Target, a protein-tyrosine-phosphatase from Actinomycetes: MIHVTFVCTGNICRSPMAERIFAEHVRREGLGDRVRVTSAGTHGYHVGDGADPRTDKVLEAAGYPTGHRAAQVGDDHLSADLVVPLDTGHDRILARLGVPAERRRLLRSFDPRADGDSVPDPYYGDVTDFELVRDQIEAAVPGLLDWVREN

Starting binder, an 88-residue minibinder: MYEEFERYLEALYRVLLEAAEDKRRGRATEERVERQEREIRRAYRRMDELAKRSKLLREVMHEVLEALTVEELREVLESFRRRVRRAQ

Co-folded model of the target and the binder:
């Protein structure tokens, strides 16, 4: 089973949204018995918390499941077949934690139309910042699905 | 606001230093680790709340989150102190 994991800072905003969106598309494409999707944070100060209410709001509005519980990145996530940092800071931390470059790909690298490397942190913003994050994640889904199909 | 953020940043530095020393000296009991984790979580959460209200604190918080060693965190704390002094 292919393991794909998304990583941001606290695992309450960006990476849980990416996990839920990608997992739903994996299910819709009939790949659910081949692909395991998880997410985690580089830091553990939200471990056990639900996703940010604004994360849940934008997921629900687009018909994606909720119910995420925050986790800190551990050996399970670090050994995933693909580790997907949401921004360049997360990527740098994963490198220092020993994830080799060939298993790390920034989320936006899967979107050929992306105008930047990183999904901006919406935490200090409002719902429209979370909607932008959802849109950027959705734009990366076709490339992520292609990657899963080829690996 | 800056004073409160500085207090939590200093507390974070001190508890991470304590945890590193405990591990190195074989003093990392379950009780001590649990207390340290609670203090770390509180410090990060309080700094996050304060950073909602200030661009400077958001920038510093970003530096805090990228610090992977106690020495790197100390450098962030010292840099923050200089930046606050200049803003006053």
């Amino acid at each position: 089973m292919i393991h794909v994991t998304f990583v941001c800072t606290g695992n309450i905003c960006r990476s849980p949204m990416a996990e839920r969106i990608f997992a739903e598309h994996v299910r819709r494409e009939g790949l659910g018995d081949r692909v395991r999707v998880t997410s985690a944070g580089t830091h553990g100060y939200h471990v056990g918390d639900g996703a940010d209410p604004r994360t849940d709001k934008v997921l629900e509005a687009a018909g994606y499941p909720t119910g995420h519980r925050a986790a800190q990145v551990g050996d399970d996530h670090l050994s995933a077949d693909l580790v997907v940092p949401l921004d360049t800071g997360h990527d740098r931390i994963l490198a220092r934690l020993g994830v080799p470059a060939e298993r790390r790909r920034l989320l936006r690298s899967f979107d050929p139309r992306a105008d930047g490397d990183s999904v901006p942190d919406p935490y200090y913003g409002d719902v429209t910042d979370f909607e932008l994050v959802r849109d950027q994640i959705e734009a990366a889904v076709p490339g992520l699905l292609d990657w899963v199909r080829e690996n | 606001m800056y004073e409160e953020f500085e207090r939590y940043l200093e507390a974070l530095y001190r508890v991470l230093l304590e945890a590193a020393e405990d591990k190195r000296r074989g003093r990392a009991t379950e009780e001590r680790v649990e207390r340290q984790e609670r203090e770390i979580r509180r410090a990060y959460r309080r700094m996050d709340e304060l950073a909602k209200r200030s661009k400077l604190l958001r920038e510093v918080m970003h530096e805090v989150l990228e610090a992977l060693t106690v020495e790197e965190l100390r450098e962030v704390l010292e840099s923050f102190r200089r930046r606050v002094r200049r803003a006053q």

The target site comprises loop residues T9, H43 to V47, D49, Y123 and Y124, plus a helical patch of G89, R92, I93, R96 and L97. All structures and binding effects here are computed, not measured. Each mutant puts swaps into the binder and is compared with the baseline, the best design so far.

The first mutant is D48E/H62R/L68W. D48, on helix 2, hydrogen-bonds to target Y45 and Y124, H62 has no steady contact, and loop residue L68 lies against target I93 and R96. Affinity probably rises far above the starting design's, and all three swaps enter the baseline. E48 hydrogen-bonds to target Y45, H46 and Y123, with a backbone bond to Y124. W68 covers target R96 and L97, while R62 finds no partner. Glutamate's reach and tryptophan's broad ring may both help.

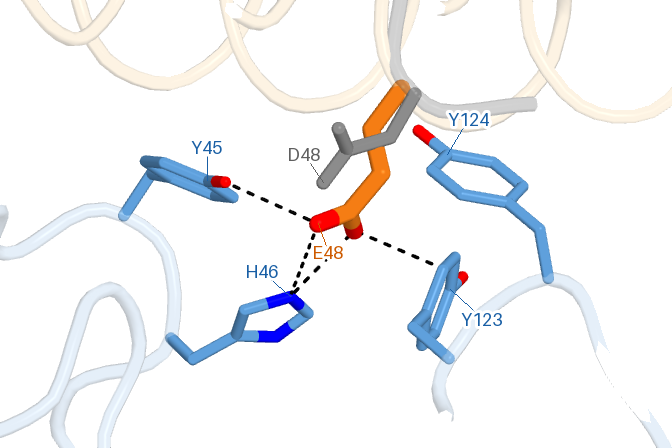
D48E beside target Y45, H46, Y123 and Y124, with the old side chain gray, the new one orange and the target blue. Only one of the repeated predictions is pictured each time, with dashes for its possible hydrogen bonds; a bond that most other predictions lack is treated as absent in the text.

Y44E/W68Y replaces the rings resting on target H43 and Y45 and on R96 and L97, respectively. Predicted affinity goes down sharply. No reliable pose emerges, perhaps because both swaps shrink the aromatic surface.

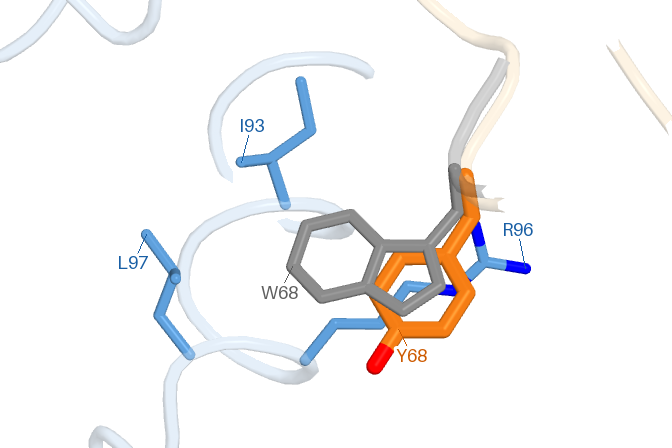
W68Y overlaid on the baseline pose, near target I93, R96 and L97.

Y44E returns with K52R and R58Y. K52 leans on target Y123 and Y124, and R58 on Y124. The modelled bond with the target is much weaker than in the baseline. Placement is again uncertain, making the shared Y44E a suspect, though it is never tested alone.

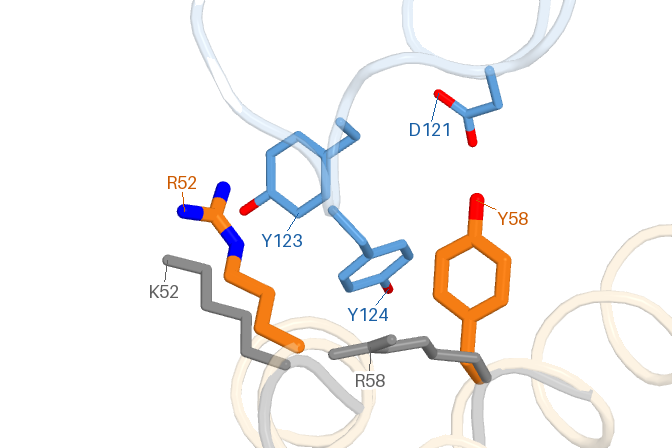
K52R and R58Y overlaid on the baseline pose, near target D121, Y123 and Y124.

Next is R45E/M61N/L65I. R45 bonds to the target's Y45 backbone and pairs with D49. On helix 3, M61 grazes target Y45 and Y124, and L65 nestles against T9, H43 and Y45. Affinity probably sinks far below the baseline. The pose is unresolved, and repulsion between E45 and target D49 may contribute.

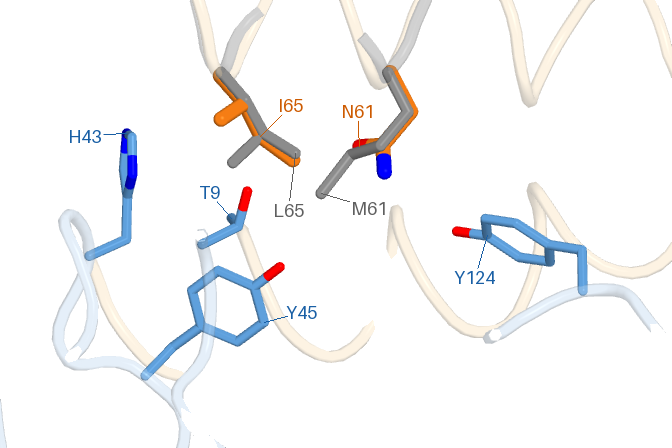
L65I and M61N overlaid on the baseline pose, near target T9, H43, Y45 and Y124.

R41K/R45A/E72L changes both arginines that bond to the backbone of the target's G44 to V47 stretch, plus helix 4's salt bridge to target R96. Predicted affinity drops steeply. K41 only lies against target Y45, A45 hardly reaches it, L72 has no partner, and W68 loses target L97. The missing hydrogen bonds and charge pairs likely explain the fall.

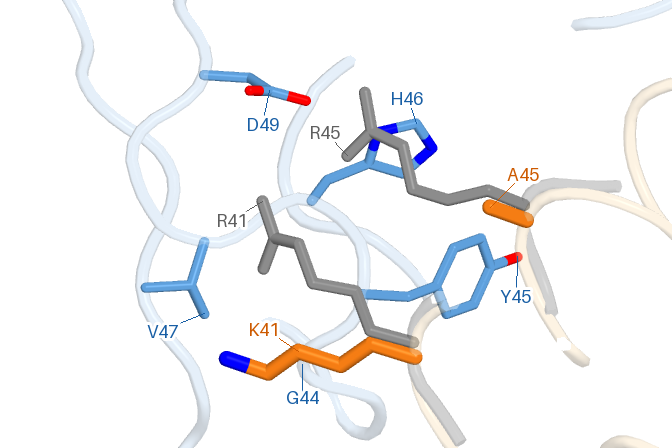
R41K and R45A beside target G44, Y45, H46, V47 and D49.

E48L/E66S/W68V alters the hydrogen-bonding glutamate, a salt bridge to target R92, and the ring over target R96 and L97. The computed bond is far weaker than the baseline's. L48 keeps only target Y45, S66 makes no steady contact, and V68 keeps only R96. Leucine's side chain cannot hydrogen-bond and valine covers little, so both may cost.

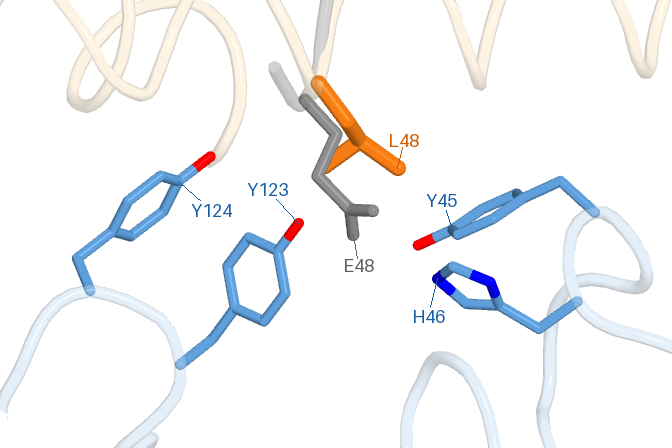
E48L beside target Y45, H46, Y123 and Y124.

Y44R/E48D/M61Y changes three residues around target Y45: one packed against it, one hydrogen-bonded and one grazing it. Affinity probably falls well below the baseline. With no dependable pose, lost ring packing and a shorter acid are only candidate causes.

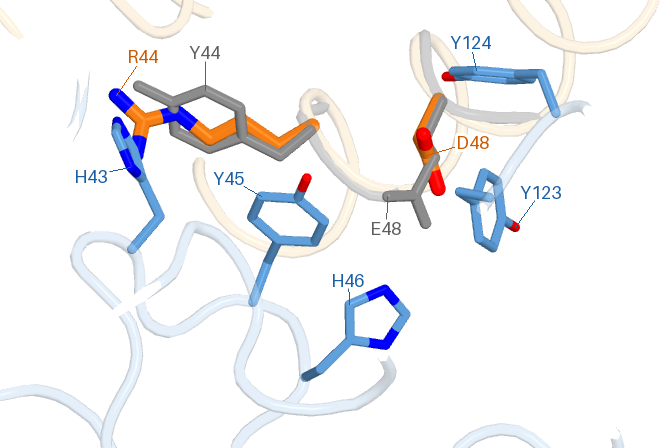
E48D and Y44R overlaid on the baseline pose, near target H43, Y45, H46 and Y123.

M61F/E66L replaces the methionine skimming target Y45 and Y124 and the glutamate paired with target R92. Predicted affinity goes up, and both swaps join the baseline. F61 still only skims the tyrosines, while L66 trades the salt bridge for packing on target G89. Glycine leaves room for a nonpolar neighbor, which may suit leucine, but the two swaps' effects cannot be separated.

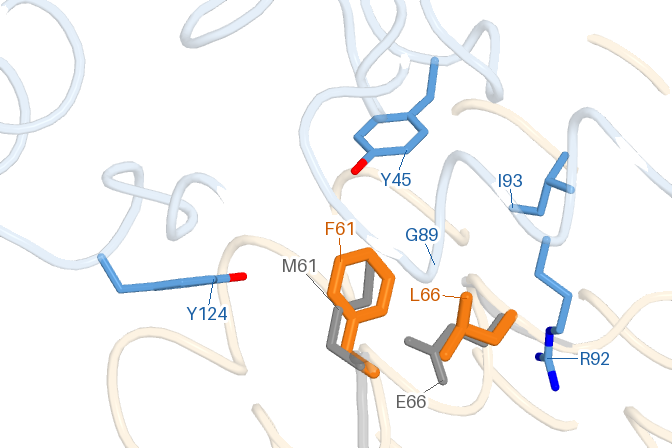
E66L and M61F beside target Y45, G89, R92, I93 and Y124.

R45M/F61Y/L65Q alters the partner of target D49, the ring near target Y124, and the leucine against target T9, H43 and Y45. The modelled bond is much weaker than in the baseline. No clear pose forms, plausibly because a charge pair goes and a polar amide enters a packed spot.

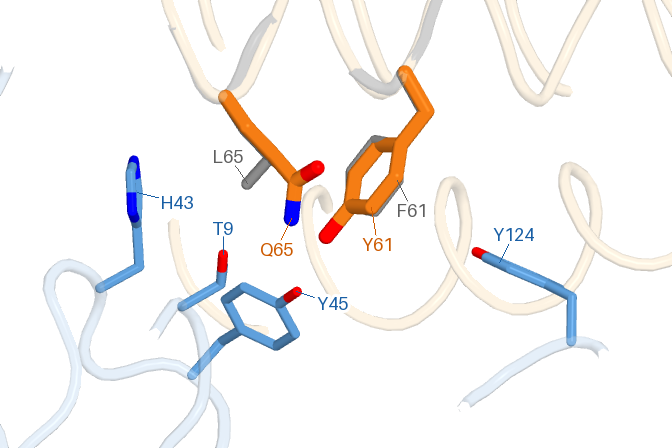
L65Q and F61Y overlaid on the baseline pose, near target T9, H43, Y45 and Y124.

E48D/F61M restores two starting residues, where E48 bonds to target Y45, H46 and Y123 and F61 brushes Y45 and Y124. Affinity probably sinks far below the baseline. The pose becomes doubtful although W68 and L66 remain, suggesting that E48, F61 or both matter.

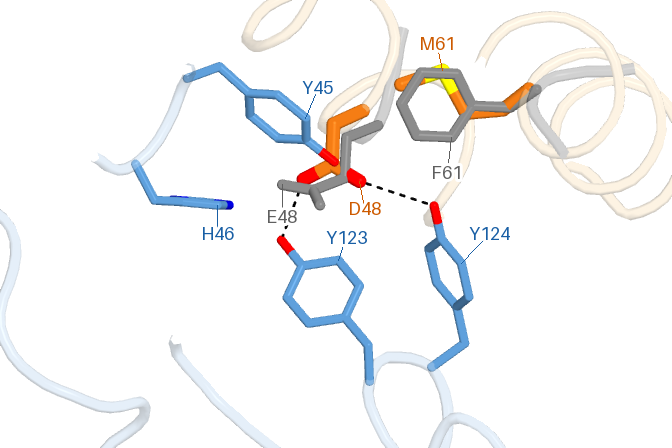
E48D and F61M beside target Y45, H46, Y123 and Y124.

R58F/F61V/L65I works along helix 3, where R58 rests on target Y124, F61 brushes it, and L65 meets target T9, H43 and Y45. Predicted affinity goes down heavily. F58 keeps Y124 and V61 scarcely touches it. I65 loses Y45 and the backbone bond to H43, and E48 loses its backbone bond to Y124. R62 gains a salt bridge to target D87, but early-branching side chains may fit the tyrosines poorly.

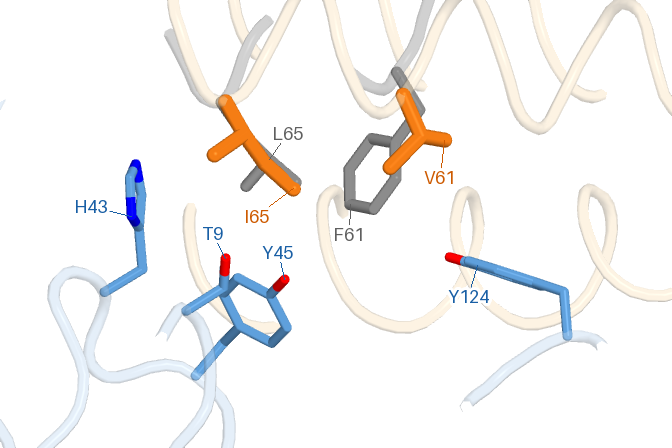
L65I and F61V beside target T9, H43, Y45 and Y124.

Y44W/E48M/L65I replaces three close neighbors of target Y45. The computed bond is far weaker than the baseline's. The model cannot place the binder with confidence, perhaps partly because methionine cannot reproduce glutamate's hydrogen bonds.

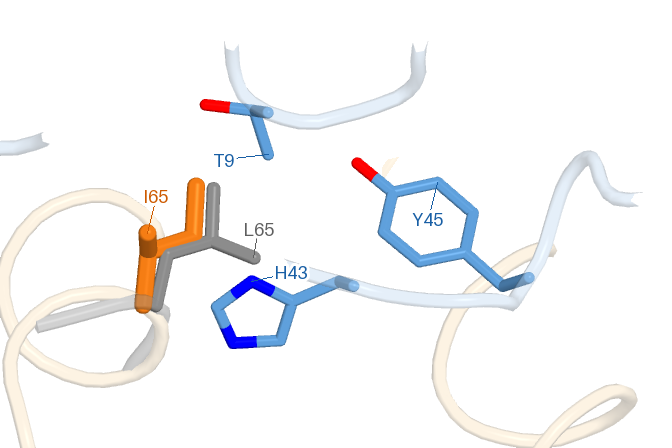
L65I overlaid on the baseline pose, near target T9, H43 and Y45.

E48A/F61Y/L66R changes the glutamate and phenylalanine by the target's tyrosines, and the leucine on target G89. Affinity probably drops far below the baseline. The pose is uncertain. Alanine lacks the acid group, and R66 could be repelled by target R92.

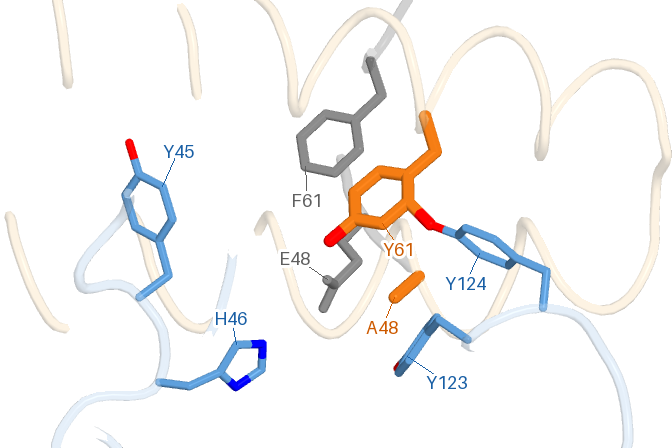
E48A and F61Y beside target Y45, H46, Y123 and Y124.

E48R/R58K/L66I alters the residues meeting target H46, Y124 and G89, respectively. Predicted affinity falls sharply. No trustworthy pose results. Arginine donates hydrogen bonds where glutamate accepts them, making E48R the likeliest cause.

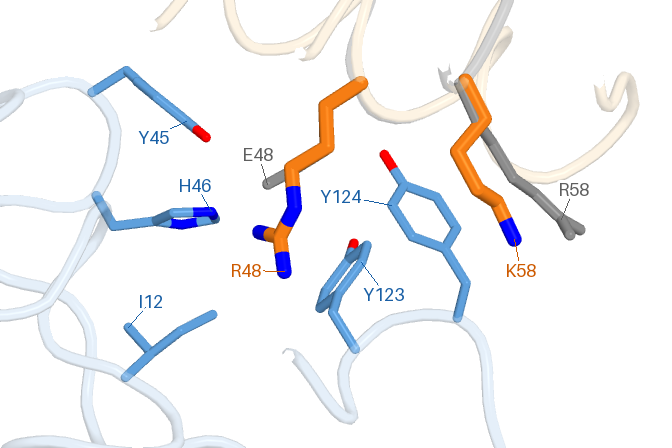
E48R and R58K overlaid on the baseline pose, near target Y45, H46, Y123 and Y124.

E48R appears again with F61K and L65F, all at positions bordering target Y45. The modelled bond is much weaker than in the baseline. Docking is unsettled, and added positive charge or crowding at binder position 65 could be responsible.

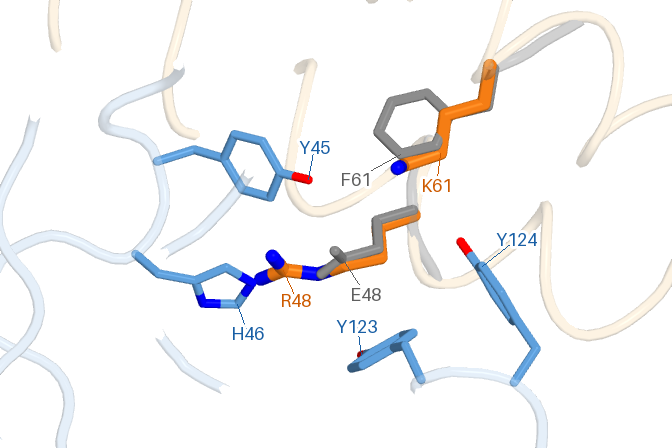
E48R and F61K overlaid on the baseline pose, near target Y45, H46, Y123 and Y124.

Next is R41E/A51D. In this baseline, R41 bonds to the target's V47 backbone and pairs with D49, and A51 sits against target Y124. Affinity probably sinks far below the baseline. There is no firm pose, consistent with one acid facing D49 and another pressed against a ring.

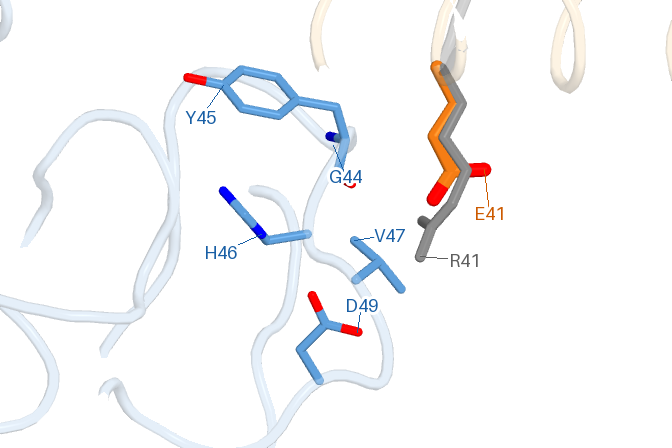
R41E overlaid on the baseline pose, near target G44, Y45, V47 and D49.

E30R/E48Y/K55P changes two residues without steady target contact and the glutamate bonded to target Y45, H46 and Y123. Predicted affinity goes down steeply. The pose is unreliable. Tyrosine may be too bulky here, and proline may disturb helix 3.

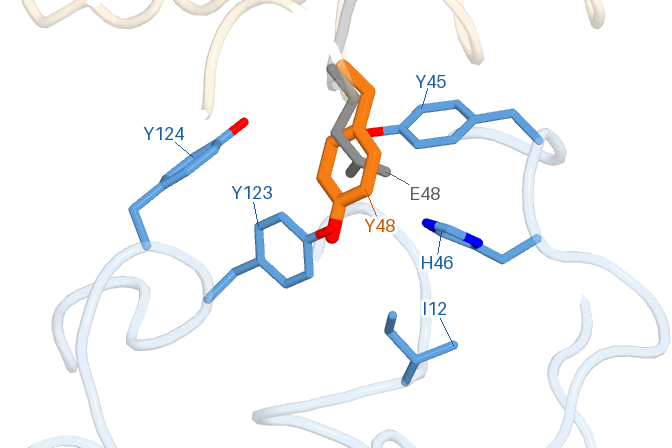
E48Y beside target I12, Y45, H46, Y123 and Y124.

E48R/A51D/E72P alters two helix 2 residues by target Y123 and Y124, plus E72, now without a steady partner. The computed bond is far weaker than the baseline's. No convincing pose appears, as in the earlier E48R and A51D mutants, and proline could also strain helix 4.

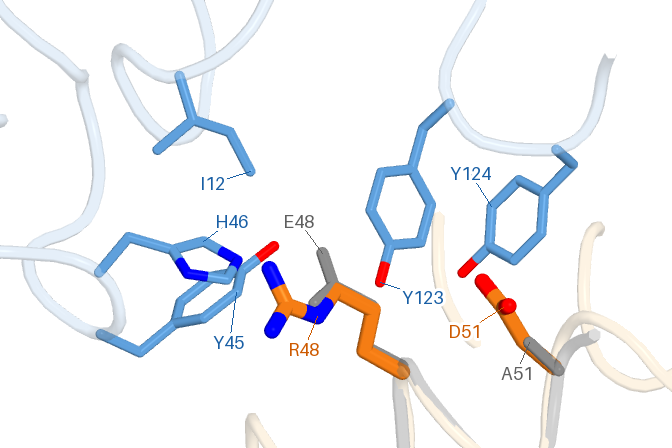
E48R and A51D overlaid on the baseline pose, near target Y45, H46, Y123 and Y124.

E48D/K55P/W68A shortens the hydrogen-bonding acid, changes a lysine without steady contact, and removes the ring from target R96 and L97. Affinity probably falls far below the baseline. D48 hydrogen-bonds only to target Y123, A68 keeps only R96, and P55 has no partner. K52 gains a bond to target Y123 and F61 settles against Y45, but A51 loses Y124. Reduced reach at binder positions 48 and 68 likely outweighs the gains.

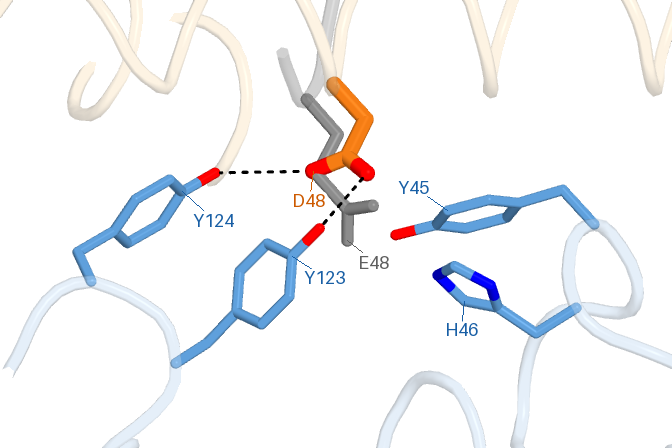
E48D beside target Y45, H46, Y123 and Y124.

The best design carries D48E, M61F, H62R, E66L and L68W, with a confident modelled interface and far stronger predicted binding than the start: MYEEFERYLEALYRVLLEAAEDKRRGRATEERVERQEREIRRAYRRMEELAKRSKLLREVFREVLLAWTVEELREVLESFRRRVRRAQ

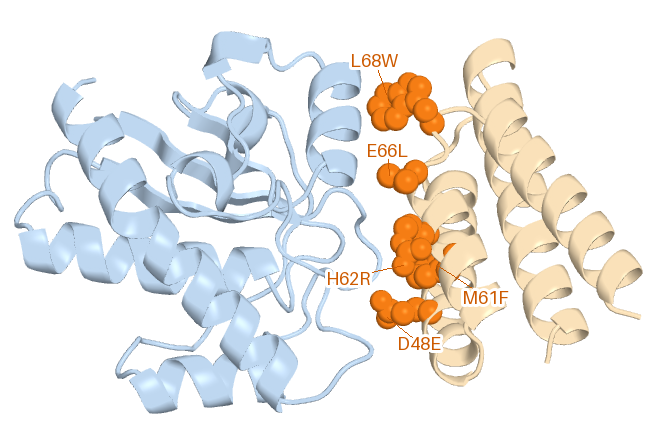
The final complex, with the target pale blue, the binder pale orange and changed side chains as orange spheres.

No swap was tested alone, so individual preferences are inferred. The predictions favor surrounding the target's Y45, Y123 and Y124. Binder position 48 wants glutamate, long enough to hydrogen-bond across those loops. Arginines at 41 and 45 suit the target's backbone and D49, while the binder's Y44 and L65 supply aromatic and aliphatic packing on target H43 and Y45. Against target Y124, the favored design has a small A51, long K52 and R58, and F61 nearby. On the helical patch, it has leucine at 66 for target G89 and tryptophan at 68 for R96 and L97.

The predictions argue against shortening, neutralizing or reversing the acid at 48, placing acids at 41, 44, 45 or 51, replacing L65 even with isoleucine, shrinking W68, and putting proline in the helices.